The target is a CENP-V/GFA domain-containing protein from Penicillium.

Target sequence: MTETYVTGTCLCQEIQYRIALPSSDTLPKVILCHCNNCKRNTGSGFSANIVVLQSQFKYTQGTPKVYTDRSDKGPAVLREFCPSCGTPLSSRTDDGSDDVAVKSGTLSEEDRARCSELGMEIFHHRKDGWIRGMEDVDVPRRNGSMAS

Starting minibinder sequence: GKYESEDEVREAFEYAVEQNPEFKEYFSDPKRLEKAVRNSARKAELGAFSLPKDDPELAQKRVREQAQFTINLARQ

Structure prediction before any mutation:
């Protein structure tokens, strides 16, 4: 069996999840989102995500609460978080996409290290000026979403 | 581009299905095949999948892993 799994949890550990992956040599890369709502949702200069199919992702303990983040400019973003401790865990759009963006900071320490390669930055034109040191990594940098 | 096209991924999946009869039951449905191809091409775009041209055995191993994984997810 070549399948592997990565796991994560919220700050209080009441919510746990597992991500099924096809092998250990095809691990997802980190995608940074610089959009304003991601900054507010995570309390940081960006959100850091791994993107997998919804069928790969399962909450194994606890039930997150959902905040529907509506915008005039695109589909709503369904943001899942721990109702006890507030930790943002995942997000997805309501446009029929099969993707889920899992907040990589919520992976276990070991699994976060396994999935630590930068893969892409999105909404890059909104990057805060204090963020430096990543420009030398040769990855796609888009001023819109992953599809732009 | 830098990423495998859907056509390159489709060709690799079709070869893997042809060579591995255990995949044929699931992937003879063209909708299932096309979805798996699209999902794998999406993963390649995101850096989570590749078909190394200089190592065709590794490329086929990765396609077989994706194919089996797709079947396993569908059975859940």
């Amino acid at each position: 069996m070549t399948e592997t799994y990565v796991t994560g949890t919220c700050l209080c550990q009441e919510i746990q999840y597992r991500i099924a992956l096809p092998s250990s040599d095809t691990l997802p890369k980190v995608i940074l989102c610089h959009c304003n709502n991601c900054k507010r949702n995570t309390g940081s200069g960006f959100s850091a995500n791994i993107v997998v199919l919804q069928s790969q992702f399962k909450y194994t303990q606890g039930t997150p609460k959902v905040y529907t983040d509506r915008s005039d400019k695109g589909p709503a973003v369904l943001r899942e978080f721990c109702p006890s401790c507030g930790t943002p865990l995942s997000s997805r759009t309501d446009d029929g996409s099969d993707d889920v963006a899992v907040k990589s900071g919520t992976l276990s320490e070991e699994d976060r290290a396994r999935c630590s390669e930068l893969g892409m930055e999105i909404f890059h034109h909104r990057k805060d000026g204090w963020i430096r040191g990543m420009e030398d990594v040769d990855v796609p940098r888009r001023n819109g979403s992953m599809a732009s | 581009g830098k990423y495998e096209s859907e056509d390159e991924v489709r060709e690799a999946f079709e070869y893997a299905v042809e060579q591995n009869p255990e995949f044929k039951e699931y992937f003879s449905d063209p909708k299932r095949l096309e979805k798996a191809v699209r999902n794998s091409a999406r993963k390649a775009e995101l850096g989570a999948f590749s078909l190394p041209k200089d190592d065709p055995e590794l490329a086929q191993k990765r396609v077989r892993e994706q194919a089996q994984f797709t079947i396993n997810l569908a059975r859940q």

All structures and binding outcomes described here come from computation, not from experiment.

## Variant 1

The starting design, the first reference, was modified through L46→N and Q66→F, and its predicted affinity fell. Binder L46, on helix 3, had rested against target V51, and Q66, on helix 4, against target P22. The variant could not be placed reliably on the target, so its contacts are unknown. Polar asparagine may be a poor partner for valine, but either swap could have been responsible.

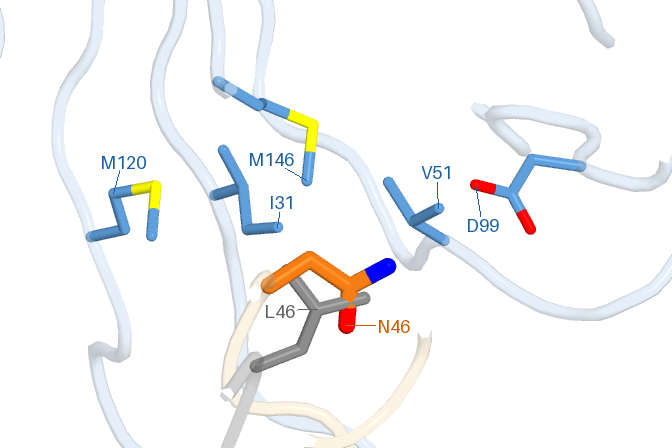
Binder L46→N beside target I31, V51 and M120, with the old side chain gray, the new one orange and target residues blue. The close-ups each come from a single predicted structure, whose polar contacts are dashed; the text follows the consensus of the predictions, so the two can differ.

## Variant 2

Variant E65→K with L73→Y was predicted to be affinity-lowering. On helix 4, E65 had touched target T2 and hydrogen-bonded to target S23, while L73 had lain against target S55. E65 also sat near the like charge of target D25, so lysine might have relieved a repulsion. Any such benefit was apparently outweighed, though no dependable model of the complex emerged to show how.

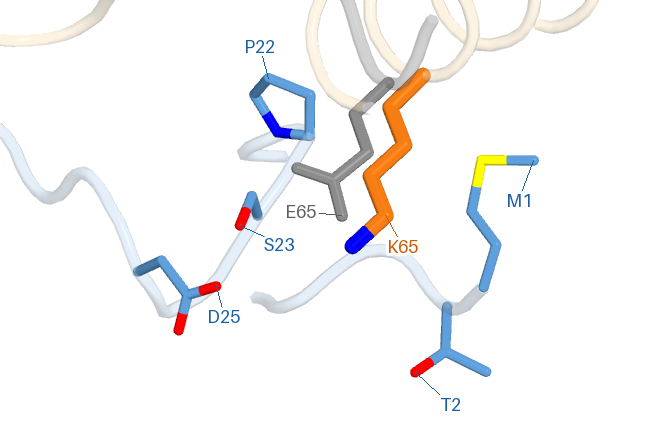
Binder E65→K with target T2, S23 and D25.

## Variant 3

As a variant of the reference, K43→Q was a stronger predicted binder. The helix 3 lysine had only grazed target P22 and Q56, and the glutamine only grazed target V51. The gains lay elsewhere, in hydrogen bonds from the binder's G47 backbone to target K29 and from binder Q76 to the backbone of target S55. Removing a charge beside uncharged target residues may have let the binder settle better. This variant became the reference.

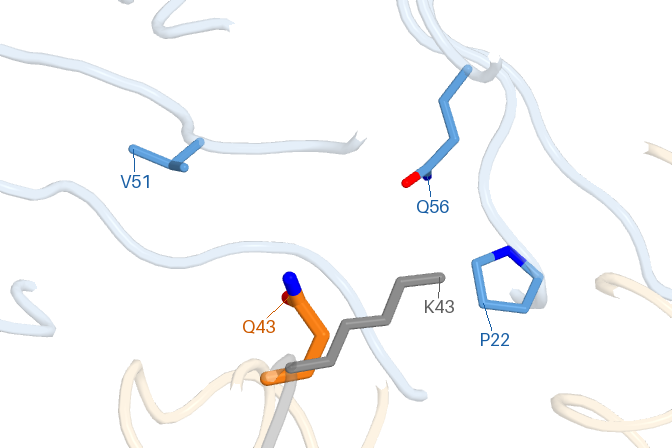
Binder K43→Q with target P22, V51 and Q56.

## Variant 4

The swaps K35→H and F69→Y modified the binder, and its computed affinity fell sharply. K35, on helix 3, had formed a salt bridge with target D98, and F69, on helix 4, had nestled among target E3, A20, L21, P22 and Q56. The variant's binding geometry was uncertain. Histidine, being mostly neutral, could have weakened the charge pairing, and tyrosine's hydroxyl may have fitted poorly where phenylalanine sat.

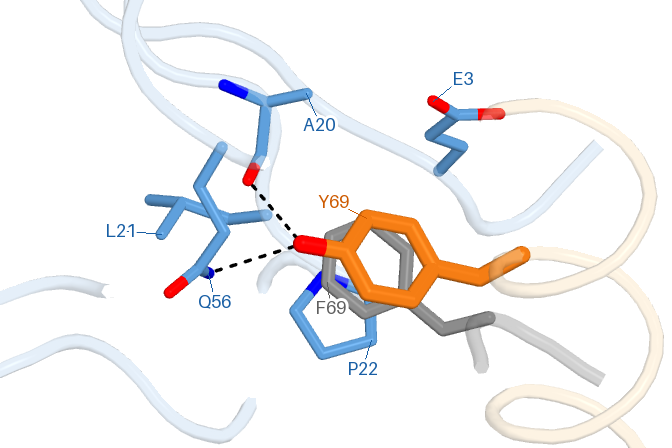
Binder F69→Y among target E3, A20, L21, P22 and Q56.

## Variant 5

The prediction classed Q43→E as affinity-lowering. Glutamine's faint contact with target V51 gave way to a faint one with target Q56, which explains little. Because the two side chains are nearly the same shape, charge is the likely cause: neutral glutamine had now outperformed both a positive and a negative residue here.

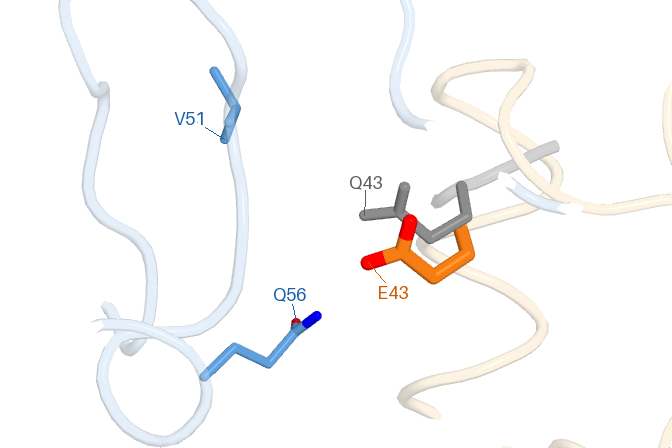
Binder Q43→E with target V51 and Q56.

## Variant 6

Compared with the reference, L46→A with Q66→R was a weaker binder in the model. L46 had reached target I31, V51 and M120, whereas alanine reached only I31. Binder position 66 stayed marginal, skimming target P22. Binder A48 gained contact with target P28, but the G47 hydrogen bond to target K29 disappeared. Reduced hydrophobic packing is the likeliest explanation, although the swaps were not tested separately.

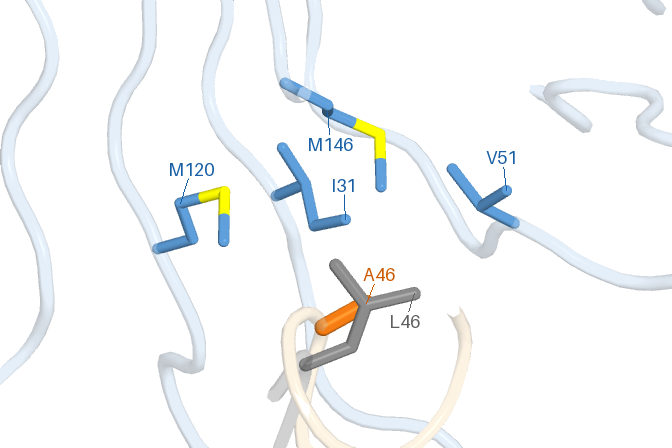
Binder L46→A with target I31, V51 and M120.

## Variant 7

With R42→T and R62→N, the binder's expected affinity dropped steeply. R42, on helix 3, had formed a salt bridge with target D99, while R62, on helix 4, had paired with target D25 and leaned on target T26. No trustworthy arrangement was found for the variant. Short, neutral side chains cannot form salt bridges, which plausibly accounts for the drop.

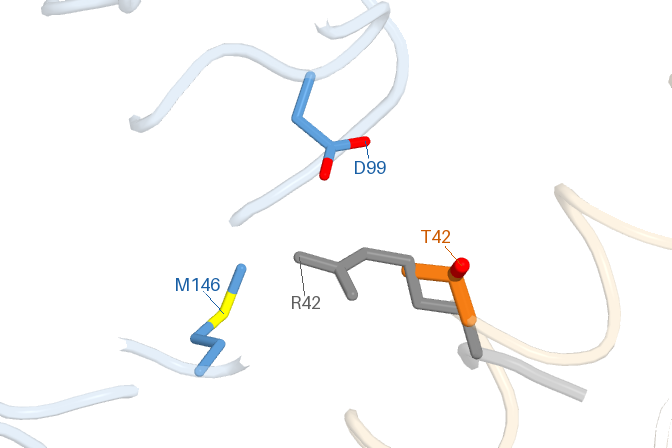
Binder R42→T with target D99 and M146.

## Variant 8

Variant N39→Q with A48→N was computed to be affinity-enhancing. On helix 3, the longer Q39 kept asparagine's contact with target L53 and added a hydrogen bond to target D98. Loop residue A48 had hardly met the target, but N48 lay against target P28 and hydrogen-bonded to the backbone of target K29 and V51. An amide suits exposed backbone because it can both donate and accept hydrogen bonds.

Binder R42 and L46 also gained contacts with target M146, and binder L73 with target S55, while the hydrogen bonds from binder G47 and Q76 were lost. Either swap may have supplied the benefit, and both entered the new reference.

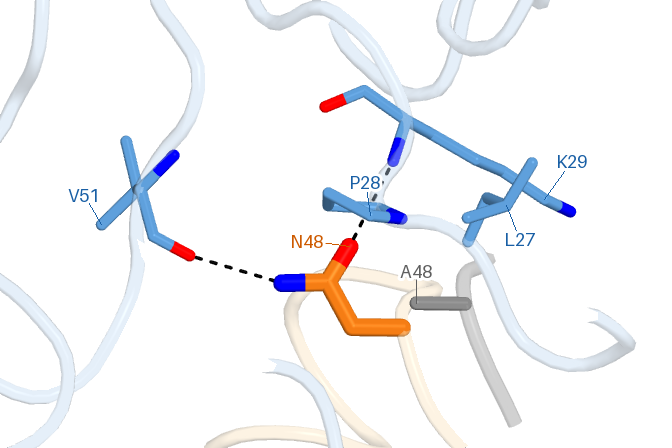
Binder A48→N with target P28, K29 and V51.

## Variant 9

As a variant of this reference, R42→M with Q68→Y was a weaker predicted binder. Methionine still touched target D99, but lacked arginine's salt bridge to it and its hydrogen bond to the backbone of target M146. Helix 4 position 68 contacted target M1 both before and after. The lost charge therefore seems the likelier cause, and a new hydrogen bond from binder Q43 to the target's V51 backbone did not compensate.

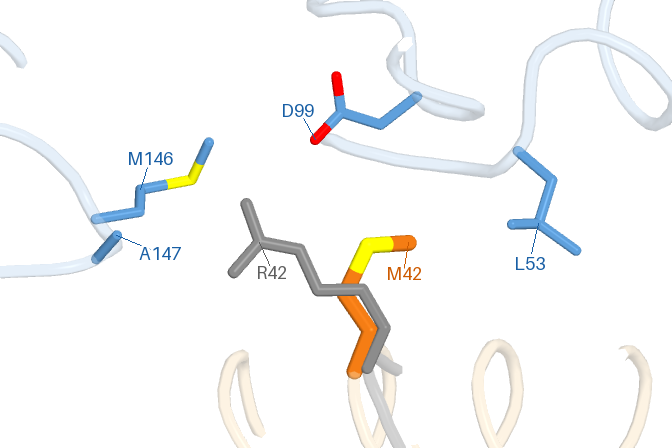
Binder R42→M with target L53, D99 and M146.

## Variant 10

The binder was altered through Q43→G and L73→K, and its modelled affinity fell a long way. Glycine gave up Q43's light contacts with the target, and lysine barely reached target S55, where L73 had packed. Binder E65 gained packing against target S23, but binder Q39 and R42 lost hydrogen bonds, and L46 parted from target I31. Glycine may have loosened helix 3, though its effect cannot be separated from the lysine's.

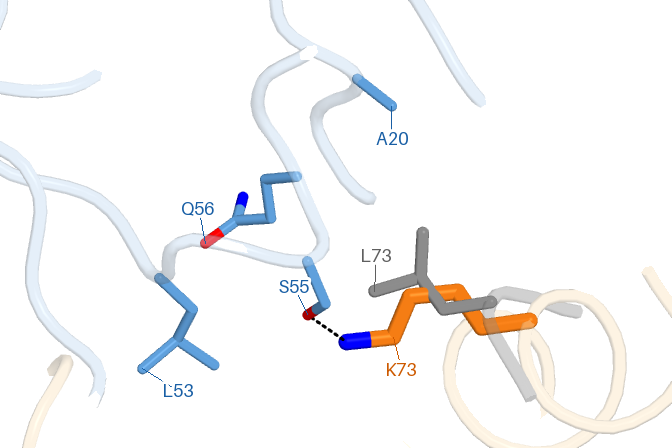
Binder L73→K with target L53, S55 and Q56.

## Variant 11

Variant E4→S with F49→L was predicted to be strongly affinity-enhancing. Neither loop position made lasting contact with the target, before or after. Instead, binder K2 newly settled against target D138, V139 and P140. One or both swaps may have repositioned the binder's N-terminal loop, but the contacts do not reveal how. Both were carried forward in the new reference.

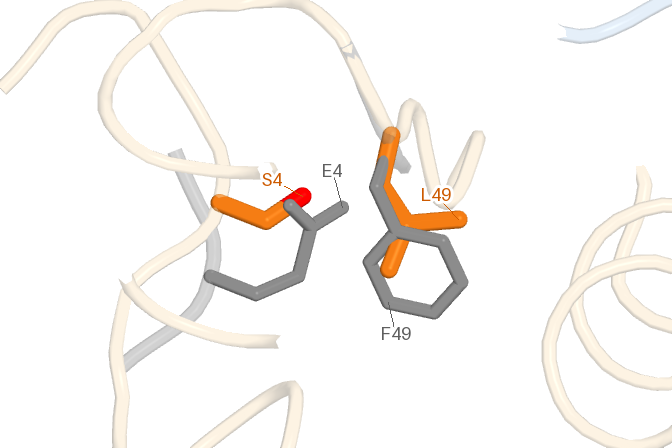
Binder F49→L and E4→S, with no target residue close enough to draw.

## Variant 12

Relative to the reference, Q39→I was a far weaker computed binder. Isoleucine preserved the packing against target L53 but could not hydrogen-bond to target D98. This single swap suggests that the polar tip of Q39 mattered, although a β-branched side chain may also have suited the helix less well.

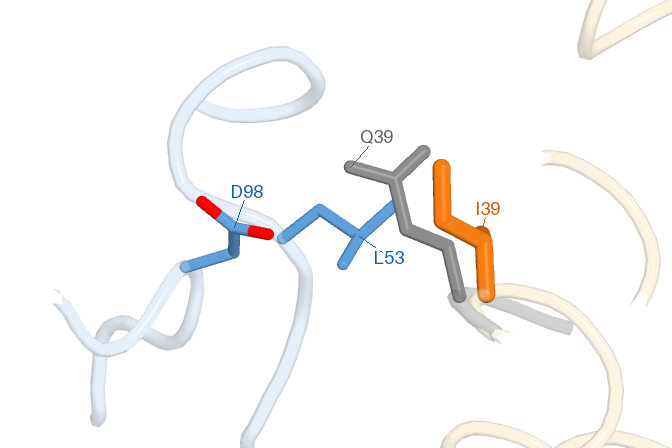
Binder Q39→I with target L53 and D98.

## Variant 13

The swap L58→H modified helix 4, and predicted affinity fell sharply. Leucine had only brushed target D25, and histidine made no persistent contact. Binder K2, however, lost its hold on target D138, V139 and P140. The small local change does not explain so large a loss, which may have arisen indirectly through the binder's own fold.

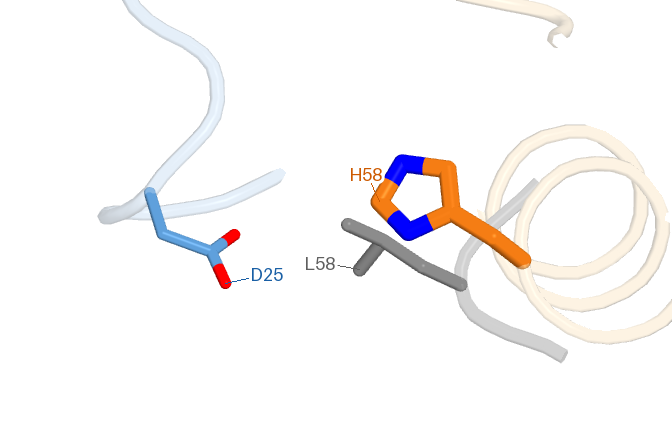
Binder L58→H with target D25.

## Variant 14

The prediction marked Y3→V with Q43→Y as strongly affinity-lowering. Loop residue Y3 had hydrogen-bonded to the backbone of target G119 and rested on target P140. Valine did neither, and its neighbour K2 also came away from the target. Y43 engaged more closely than glutamine had, contacting target P22, L53 and Q56 and hydrogen-bonding to the last. Release of the N-terminal loop may have outweighed these new contacts.

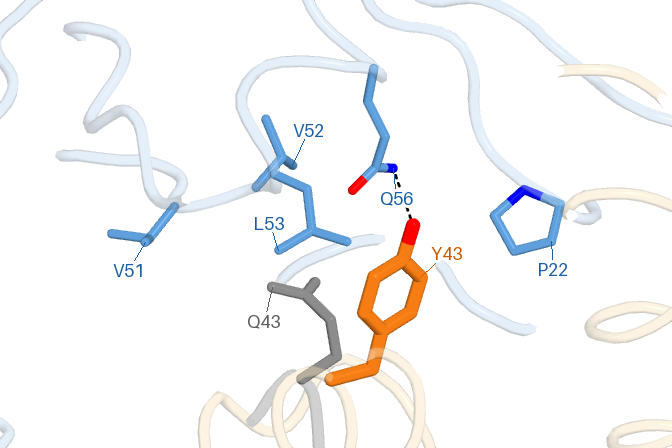
Binder Q43→Y with target P22, L53 and Q56.

## Variant 15

As a variant of the reference, R42→K was predicted to bind about equally well. Lysine retained the salt bridge with target D99 but not the packing against target M146, and binder Q43 gained a hydrogen bond to the target's V51 backbone. Positive charge thus appeared to be the main requirement at binder position 42. The reference kept its arginine.

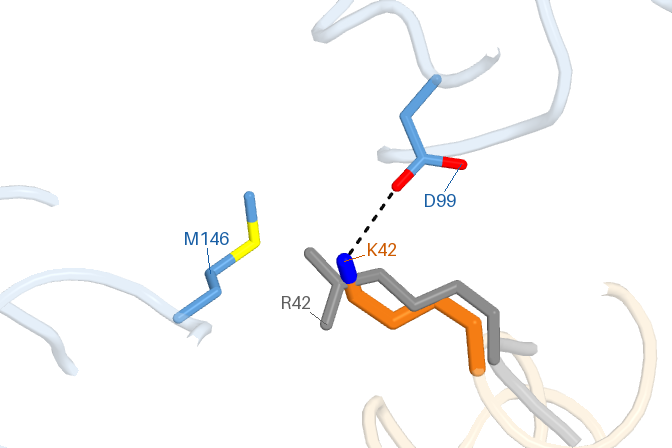
Binder R42→K with target D99 and M146.

## Variant 16

When the binder was modified through R42→V and Q43→W, its computed affinity fell greatly. Valine scarcely reached target D99, forfeiting the salt bridge and the contact with target M146. Tryptophan pressed against target L21 and V52, whereas glutamine had only skimmed the surface. Binder N48 lost its hydrogen bond to target V51, while G47 regained one to target K29. The missing charge, the added bulk or both could have been responsible.

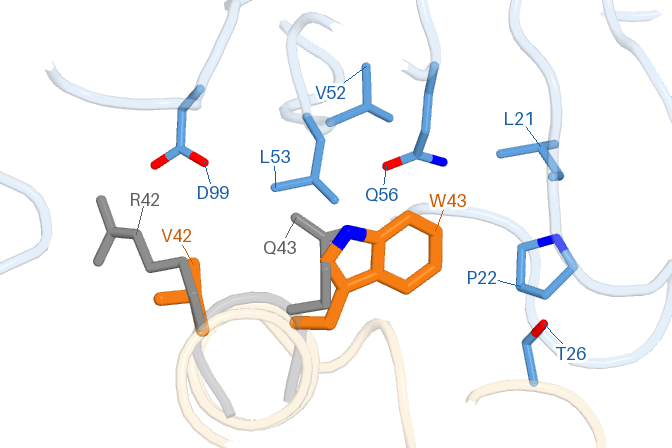
Binder Q43→W and R42→V with target L21, V52 and D99.

## The resulting design

The best design was variant 11, which carried E4→S, N39→Q, K43→Q, A48→N and F49→L. It was predicted to bind far better than the starting design, and its interface was modelled with confidence.

Final sequence: GKYSSEDEVREAFEYAVEQNPEFKEYFSDPKRLEKAVRQSARQAELGNLSLPKDDPELAQKRVREQAQFTINLARQ

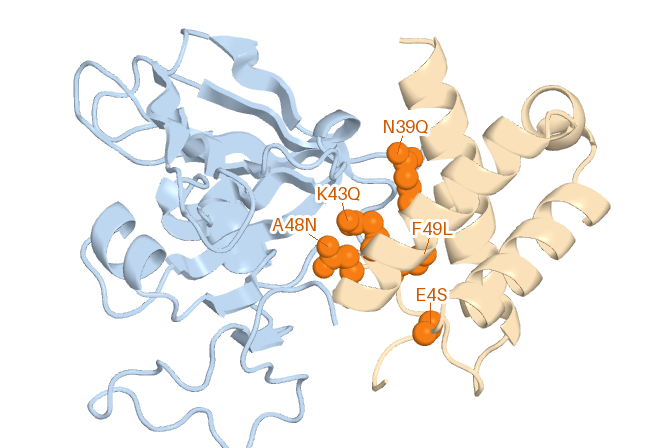
The final complex, with the target pale blue, the binder pale orange and side chains that differ from the start as orange spheres.

## What the predictions favor

The predictions favor a binder that complements this target's charges. Binder R38, R42 and R62 paired with target D98, D99 and D25, respectively, and binder E45 with target R142. Lysine served about as well as arginine at position 42. Nonpolar packing came from binder L46, against target I31, V51 and M146, and from binder F69, around target A20, L21 and P22.

They also favor hydrogen-bonding side chains: binder Q39 for target D98, N48 for the target backbone at K29 and V51, E65 for target S23, and N72 for target E3. The binder's K2 and Y3 are best kept against the target loop around P140, a contact that appeared sensitive to swaps making little or no target contact themselves.

The clearest things to avoid in the binder are a charge at position 43, where glutamine fared best, isoleucine at 39 and histidine at 58. Paired swaps argue more tentatively against an uncharged residue at 42, a small or polar one at 46, glycine or a bulky aromatic at 43, and replacement of Y3, F69 or L73.